The target is a GNAT-family acetyltransferase from Acaryochloris marina.

Target sequence: MRPAVGGDVEALFSIHRSAMHEYVDRIWGWDDDWQQNQFFKDFNLLNHCLAICKVDEPVGFVCFQSGPDAILIRTIELAKDYQGRGIANALFEQLIDVSEDSGKSIQLQVFKINDRARCLYERLGFVVIGQTEYHYQMEFRA

The starting minibinder has 87 residues: SEELKKLKKFLENVIYVIKKFPDDFEVVKDFFYLNFASVKKLLKKYPEKADEIVKILTKKAKKYVKDKEKQKKYIKLFKKVFEKVKQ

Co-folded model of the target and the binder:
Amino acid sequence: MRPAVGGDVEALFSIHRSAMHEYVDRIWGWDDDWQQNQFFKDFNLLNHCLAICKVDEPVGFVCFQSGPDAILIRTIELAKDYQGRGIANALFEQLIDVSEDSGKSIQLQVFKINDRARCLYERLGFVVIGQTEYHYQMEFRA
Amino acid sequence: SEELKKLKKFLENVIYVIKKFPDDFEVVKDFFYLNFASVKKLLKKYPEKADEIVKILTKKAKKYVKDKEKQKKYIKLFKKVFEKVKQ
């Protein structure tokens, strides 16, 4: 992983579209221009993001928000072609290690309709701590 | 070696984040741990590299972090983490 830079933003949006289109489309309908404009706007507001790269090409990314007792993972996404290859498990093993070393919990949100991701997080030791209209809020504490 | 490239990349990533967010200690700390996870085992194997990295990061914190209280927080973080690696 490396810090994401301004030159990454188009590649990161392509990953975001690849990973989230199904869920966003089912809930609200996907508006590509609206989604792109919001993504670029959020990124330009100094999102704290790391690019996951294969030979300098982003294939995933993680964006987070720092709290005193928790790291909120706002986004953790892999390009569709890289899903199901054990990369997600390796990323979460690193996040577990970060929780242990930092003394903070790791929090994330998952779409309620994304059963596969929720089940993965539960197997990794995340527990549901709340919900919004469309998401479960989950936490791992080392 | 590939191990040295990995340590160099880690160092470059941390320096970049210190320069980009020098006054936001909590954010830089979280970036640091996210990058540190990938080199932790390697630094346990080569504790002399950990000492070199602490010296470089201390110098960079003094250079880029103008707030003296925040500067002390960065230096304390680096010393704490890399000392623990040697244990």
């Amino acid at each position: 992983m490396r810090p994401a830079v301004g030159g990454d933003v188009e590649a990161l949006f392509s990953i975001h579209r690849s990973a989230m289109h199904e869920y966003v489309d089912r809930i609200w309908g996907w508006d590509d221009d609206w989604q792109q404009n919001q993504f670029f706007k959020d990124f330009n507001l100094l999102n704290h993001c790391l690019a996951i790269c294969k030979v300098d090409e982003p294939v995933g990314f993680v964006c987070f928000q720092s709290g005193p007792d928790a790291i909120l993972i706002r986004t953790i996404e892999l390009a569709k072609d890289y899903q199901g290859r054990g990369i997600a498990n390796a990323l979460f093993e690193q996040l577990i290690d970060v929780s242990e070393d930092s003394g903070k919990s790791i929090q994330l949100q998952v779409f309620k309709i994304n059963d596969r991701a929720r089940c993965l997080y539960e197997r990794l030791g995340f527990v549901v701590i709340g919900q919004t209209e469309y998401h479960y809020q989950m936490e791992f504490r080392a | 070696s590939e191990e040295l490239k990995k340590l160099k990349k880690f160092l470059e990533n941390v320096i970049y984040v210190i320069k980009k967010f020098p006054d936001d200690f909590e954010v830089v700390k979280d970036f640091f741990y996210l990058n540190f996870a990938s080199v932790k085992k390697l630094l346990k194997k080569y504790p002399e590299k950990a000492d070199e990295i602490v010296k470089i990061l201390t110098k960079k914190a003094k250079k880029y972090v103008k707030d003296k209280e925040k500067q002390k927080k960065y230096i304390k973080l680096f010393k704490k983490v890399f000392e623990k690696v040697k244990q």

The site on the target spans a loop beginning at Met1, strands bearing His48, Leu50 and Phe64, and a helix running through Gln94, Val98 and Asp101, followed by Lys104. The binder meets it with its first two helices and the loop between them. All structures and outcomes here come from computation, not from an assay. Each mutant carries replacements in the binder and is compared with the parent sequence, meaning the best design so far.

Problem: Summarise the predicted effect of N13Q and K20L on binding to the target.

Solution: Greatly reduced binding is predicted, so the parent sequence stays. In the binder's first helix, Gln13 reproduces the contacts of Asn13, hydrogen bonding to the backbone of target Met1 and resting against Arg2 and Pro3. Binder Lys20 only grazes target Ala4, and Leu20 has no lasting contact. These small differences do not explain so large a drop.

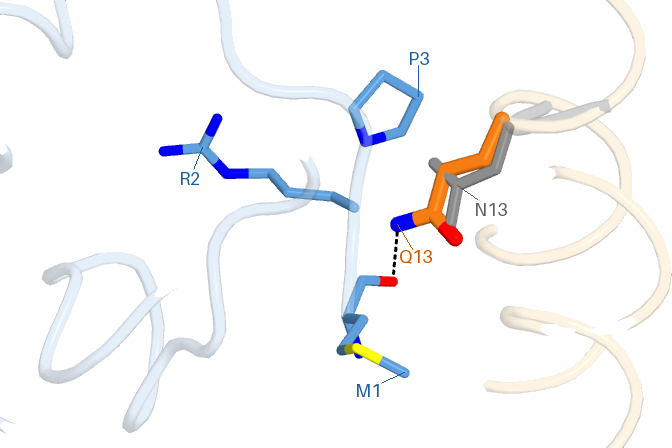
N13Q beside target Met1, Arg2 and Pro3, with the old side chain in gray, the new one in orange and target residues in blue. The close-ups each come from a single predicted structure, whose polar contacts are dashed; the description keeps to bonds found in a majority of the models.

Problem: Would the F21A, N35Q, K40R mutant be expected to bind less well than the parent sequence?

Solution: Yes, less well in the prediction. Binder Gln35 gains a hydrogen bond to the backbone of target Met1, and Arg40 adds a salt bridge with target Asp97 to the one with Asp101. However, Ala21 loses the contact Phe21 makes with target His48, and binder Phe31 slips off His48 and Phe64. The lost aromatic packing may outweigh the polar gains.

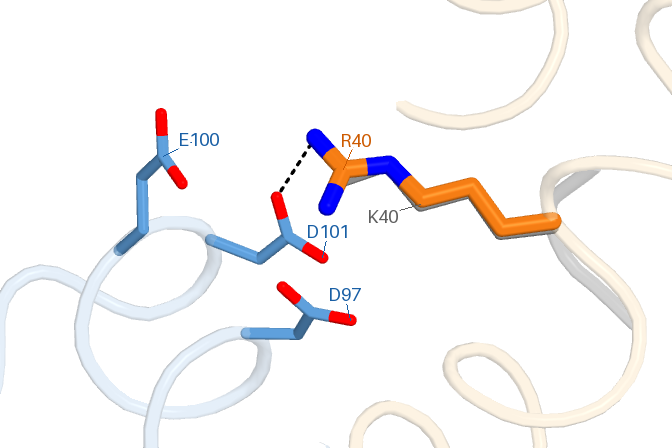
K40R with target Asp97, Glu100 and Asp101.

Problem: How would binding shift if the binder took on Y16K and D30H?

Solution: It would likely weaken sharply, and the model cannot place the mutant reliably. In the parent sequence, Tyr16 lies against target Pro3. Asp30, in the second helix, touches target Phe64 and Ile71, hydrogen bonds to Ser66 and pairs with Lys104. Histidine lacks the negative charge for that pairing, which may contribute.

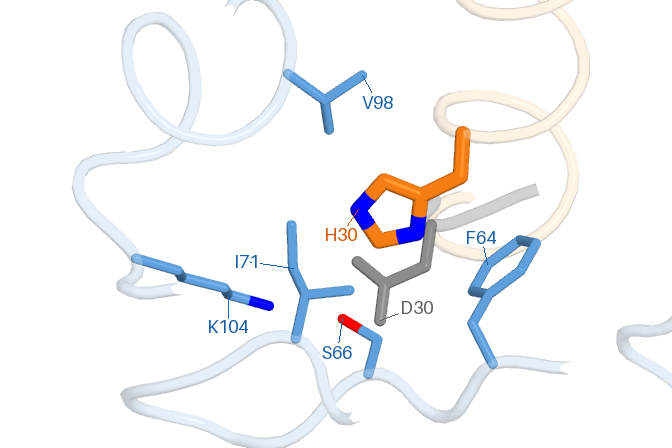
D30H with target Phe64, Ser66, Ile71, Val98 and Lys104.

Problem: Would D30I and F31I hurt how the binder sticks to the target?

Solution: Yes, they are predicted to hurt badly. Binder Ile30 still touches target Phe64 and Ile71 but cannot bond to Ser66 or Lys104. Ile31 keeps target Leu50 and Phe64 but loses His48, and the binder shifts position. Hydrophobic contact alone seems a poor substitute for the polar bonds and the ring.

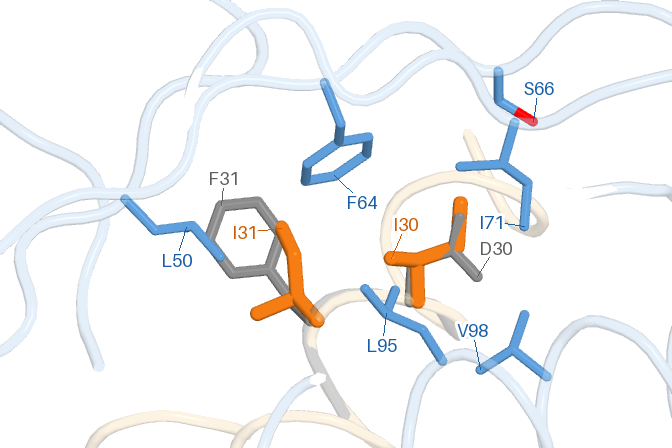
D30I and F31I, with the old binder laid onto the new pose, near target Leu50, Phe64, Ser66 and Ile71.

Problem: Explain what D30W and Y33W do to modelled binding.

Solution: They severely impair modelled binding. The binder moves, and Trp30 gives up the partners of Asp30 for target Val62, Leu91, Gln94 and Leu95. Binder Tyr33 covers target Val98, Asp101 and Ser102, whereas Trp33 reaches only Gln94. The two bulky rings probably do not fit the original arrangement.

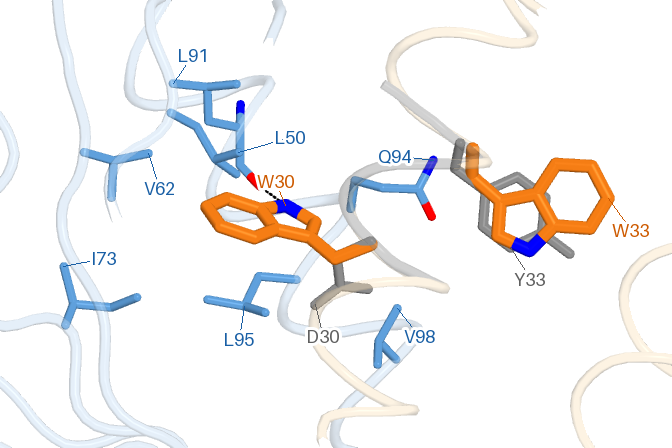
D30W and Y33W, with the old binder laid onto the new pose, near target Val62, Leu91, Gln94 and Leu95.

Problem: Summarise the binding consequence of the D30E, Y33E mutant.

Solution: Much weaker binding is predicted, with no dependable pose. Binder Glu30 keeps the charge of aspartate but is longer, while Glu33 swaps a ring for an acid near target Asp101. Poor reach or charge repulsion could be responsible.

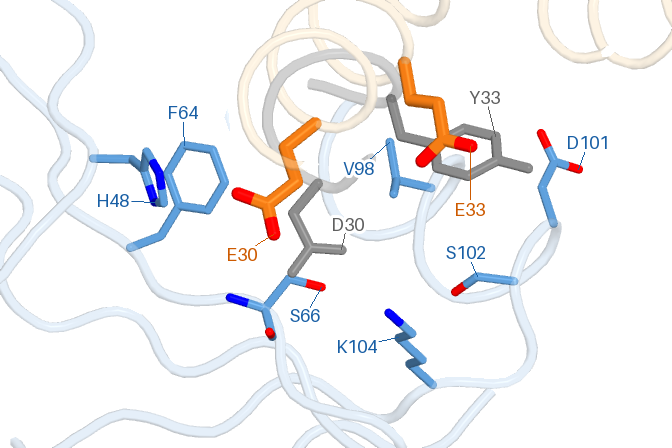
D30E and Y33E with target Phe64, Ser66, Asp101 and Lys104.

Problem: Would the F21M, D30P, L34I mutant bind less well than the parent sequence?

Solution: Yes, far less well by computation, and its placement is uncertain. The replacements remove the binder's ring at target His48, its acid at Lys104 and its leucine against Leu50 and Phe64. Proline also lacks a backbone hydrogen bond donor, so it may distort the second helix.

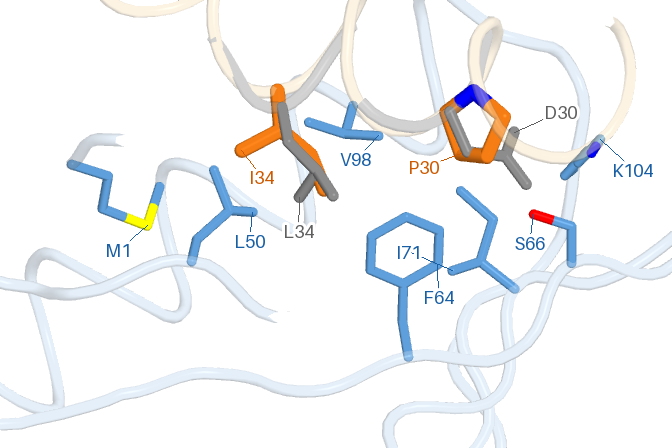
D30P and L34I, laid onto the earlier design's pose, near target Leu50, Phe64, Ser66 and Lys104.

Problem: How would binding shift with N13I, K20P and E26S?

Solution: It would probably weaken greatly, and no trustworthy complex emerges. Binder Ile13 cannot make the side-chain hydrogen bond to target Met1, and Ser26 lacks the charge that pairs Glu26 with target Lys104. Pro20 may also disturb the first helix.

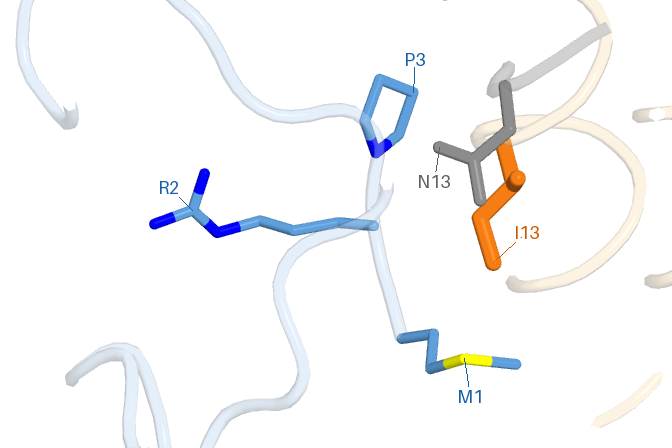
N13I with target Met1, Arg2 and Pro3.

Problem: Would N13A, Y16D and V27N hurt the binder's hold on the target?

Solution: Yes, a large loss is expected. Binder Asn27 adds a hydrogen bond to target His48, which Val27 simply rests against, but Phe21 and Phe31 both lose that histidine. In the first helix, Ala13 keeps only target Pro3, while Asp16 and Val17 lose it. The new bond apparently cannot repay the lost packing.

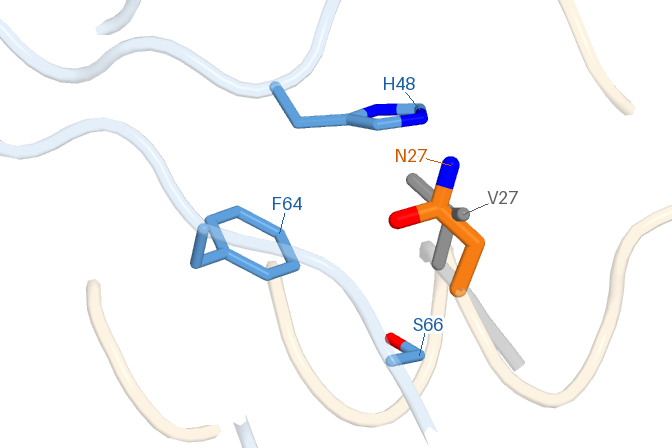
V27N with target His48, Phe64 and Ser66.

Problem: Explain what F31Y and L34F do to predicted binding.

Solution: They enhance predicted binding, and this mutant becomes the parent sequence. Binder Tyr31 keeps the contacts of Phe31, adds target Pro3, and hydrogen bonds to His48 and the backbone of Cys49. Binder Leu34 touches only target Leu50 and Phe64, but Phe34 also reaches Met1, Val62, Leu95 and Val98. The hydroxyl seems to find polar partners while the larger side chain fills a hydrophobic pocket, though their shares cannot be separated.

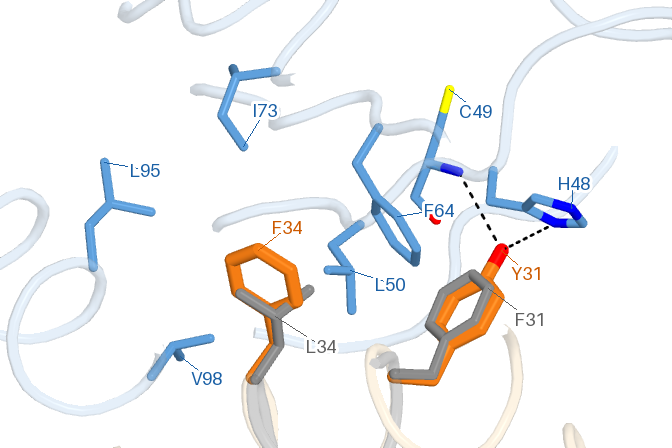
L34F and F31Y with target His48, Cys49, Leu50, Phe64, Leu95 and Val98.

Problem: Summarise the binding consequence of Y31W and F34M.

Solution: Strongly reduced binding is predicted. Binder Trp31 covers much the same surface as Tyr31 but makes neither hydrogen bond, and Met34 loses target Met1 and Val62. This suggests that bulk at 31 and a flexible hydrophobic chain at 34 are not enough.

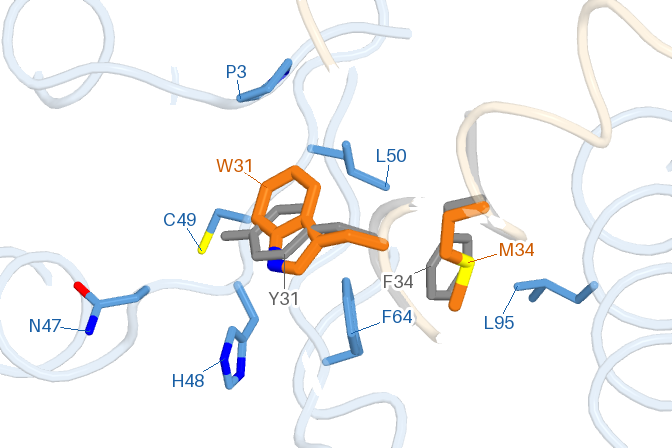
F34M and Y31W with target His48, Cys49, Leu50, Phe64 and Leu95.

Problem: Would the N13D, D30H, A37L mutant bind less well than the parent sequence?

Solution: Yes, much less well in the model, which settles on no reliable pose. Binder His30 again removes the acid facing target Lys104. Asp13 cannot donate the side-chain hydrogen bond to target Met1, and Leu37 may crowd target Gln94, where alanine fits.

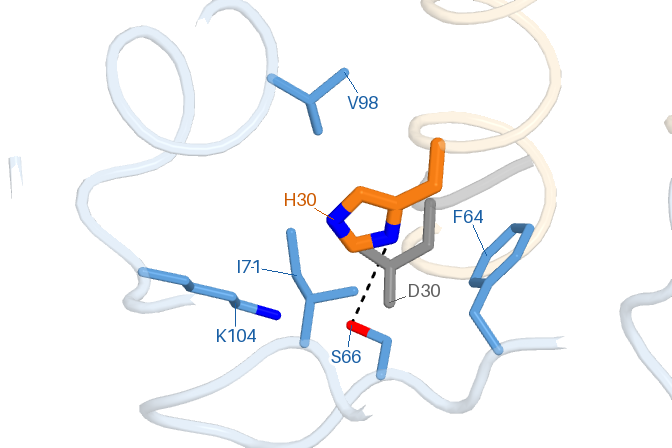
D30H with target Phe64, Ser66, Ile71, Val98 and Lys104.

Problem: How would binding shift with N13M, Y33K and N35M?

Solution: It would likely fall steeply, and the pose is unresolved. Binder Met13 gives up the amide that bonds to target Met1, and Lys33 removes a ring that hydrogen bonds to the backbone of target Asp101. Either loss could matter. Met35 replaces an asparagine that hardly meets the target.

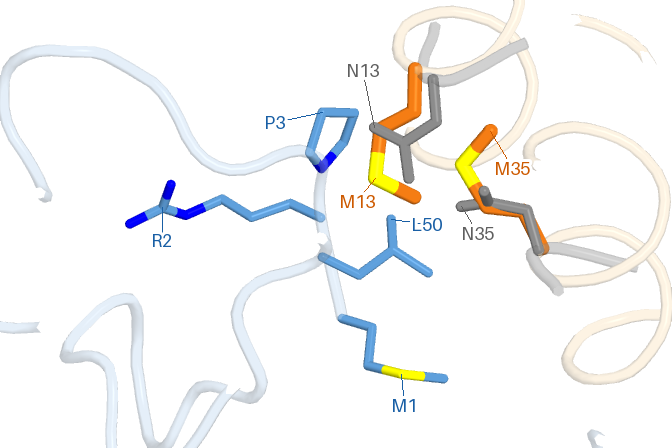
N13M and N35M with target Met1, Arg2, Pro3 and Leu50.

Problem: Would V27T, Y31F and F34I hurt how the binder sticks?

Solution: Yes, they are predicted to hurt considerably. Binder Thr27 still touches target His48, but Phe31 loses both hydrogen bonds and target Pro3. Ile34 no longer reaches target Met1, Val62 or Leu95. The missing hydroxyl and the emptier pocket are plausible causes.

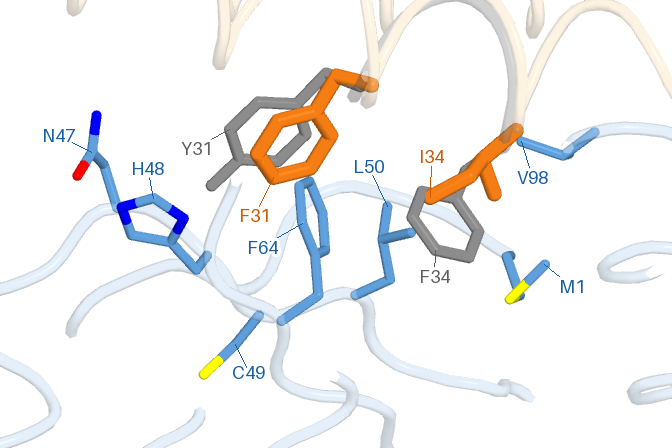
F34I and Y31F with target His48, Cys49, Leu50, Phe64 and Val98.

Problem: Explain what F21Y, N35L and F36Y do to computed binding.

Solution: They enhance computed binding, and all three pass into the parent sequence. Binder Tyr21 keeps its ring on target His48 and adds a hydrogen bond to it. Leu35 nestles against target Arg2, Pro3 and Leu50, which Asn35 only brushes. Tyr36, like Phe36, merely skims target Asp101. Elsewhere, binder Ser38 bonds to target Gln94 and Tyr16 reaches target Val5, although Asn13 loses its bond to Met1. The contacts point to positions 21 and 35, but neither is tested alone.

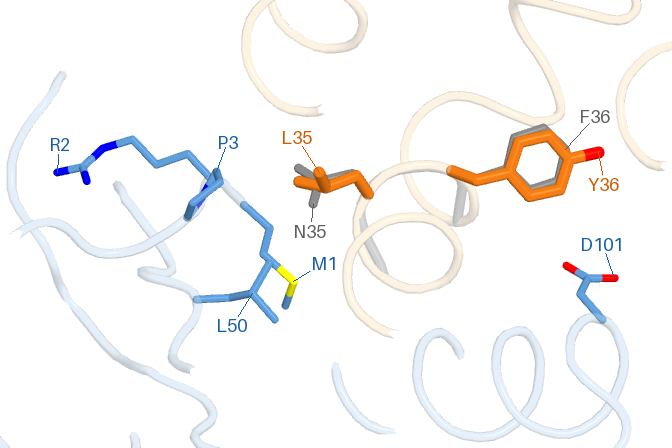
N35L and F36Y with target Met1, Arg2, Pro3, Leu50 and Asp101.

Problem: Summarise the binding consequence of E26S and F34Y.

Solution: Reduced binding is predicted, so the parent sequence stays. Binder Ser26 loses the salt bridge with target Lys104 and a backbone hydrogen bond to Ser66. Tyr34 keeps most of the pocket contacts but loses target Met1, and its hydroxyl may be unwelcome among hydrophobic residues.

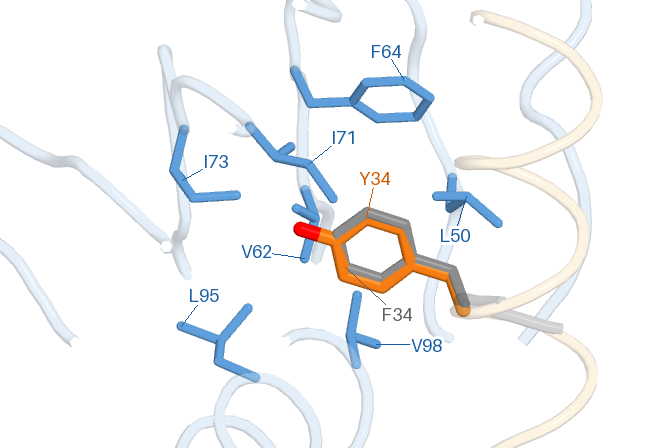
F34Y with target Leu50, Val62, Phe64, Leu95 and Val98.

The best design overall carries F21Y, F31Y, L34F, N35L and F36Y. It has a confidently modelled interface and is predicted to bind far better than the starting design.

Final sequence: SEELKKLKKFLENVIYVIKKYPDDFEVVKDYFYFLYASVKKLLKKYPEKADEIVKILTKKAKKYVKDKEKQKKYIKLFKKVFEKVKQ

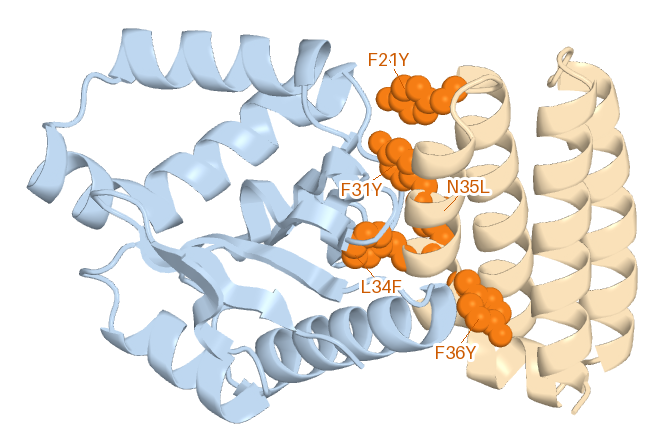
The whole final complex, with the target pale blue, the binder pale orange and the side chains that differ from the start as orange spheres.

The predictions favor an interface carried by the binder's second helix. Phe34 fills the pocket around target Leu50, Val62, Phe64, Leu95 and Val98, and Leu35 extends the packing toward Pro3. Binder Tyr21 and Tyr31 supply rings against target His48 and hydroxyls for that histidine and the Cys49 backbone. Binder Glu26 and Asp30 provide acids for target Lys104, while Tyr33 and Lys40 meet target Asp101. In the first helix, Asn13, Tyr16 and Val17 cover target Pro3.

The predictions argue against replacing Asp30 or Tyr33, shrinking the side chain at 34, dropping the hydroxyl at 31 or putting proline in these helices. Because every mutant combines replacements, these preferences for single positions remain inferences.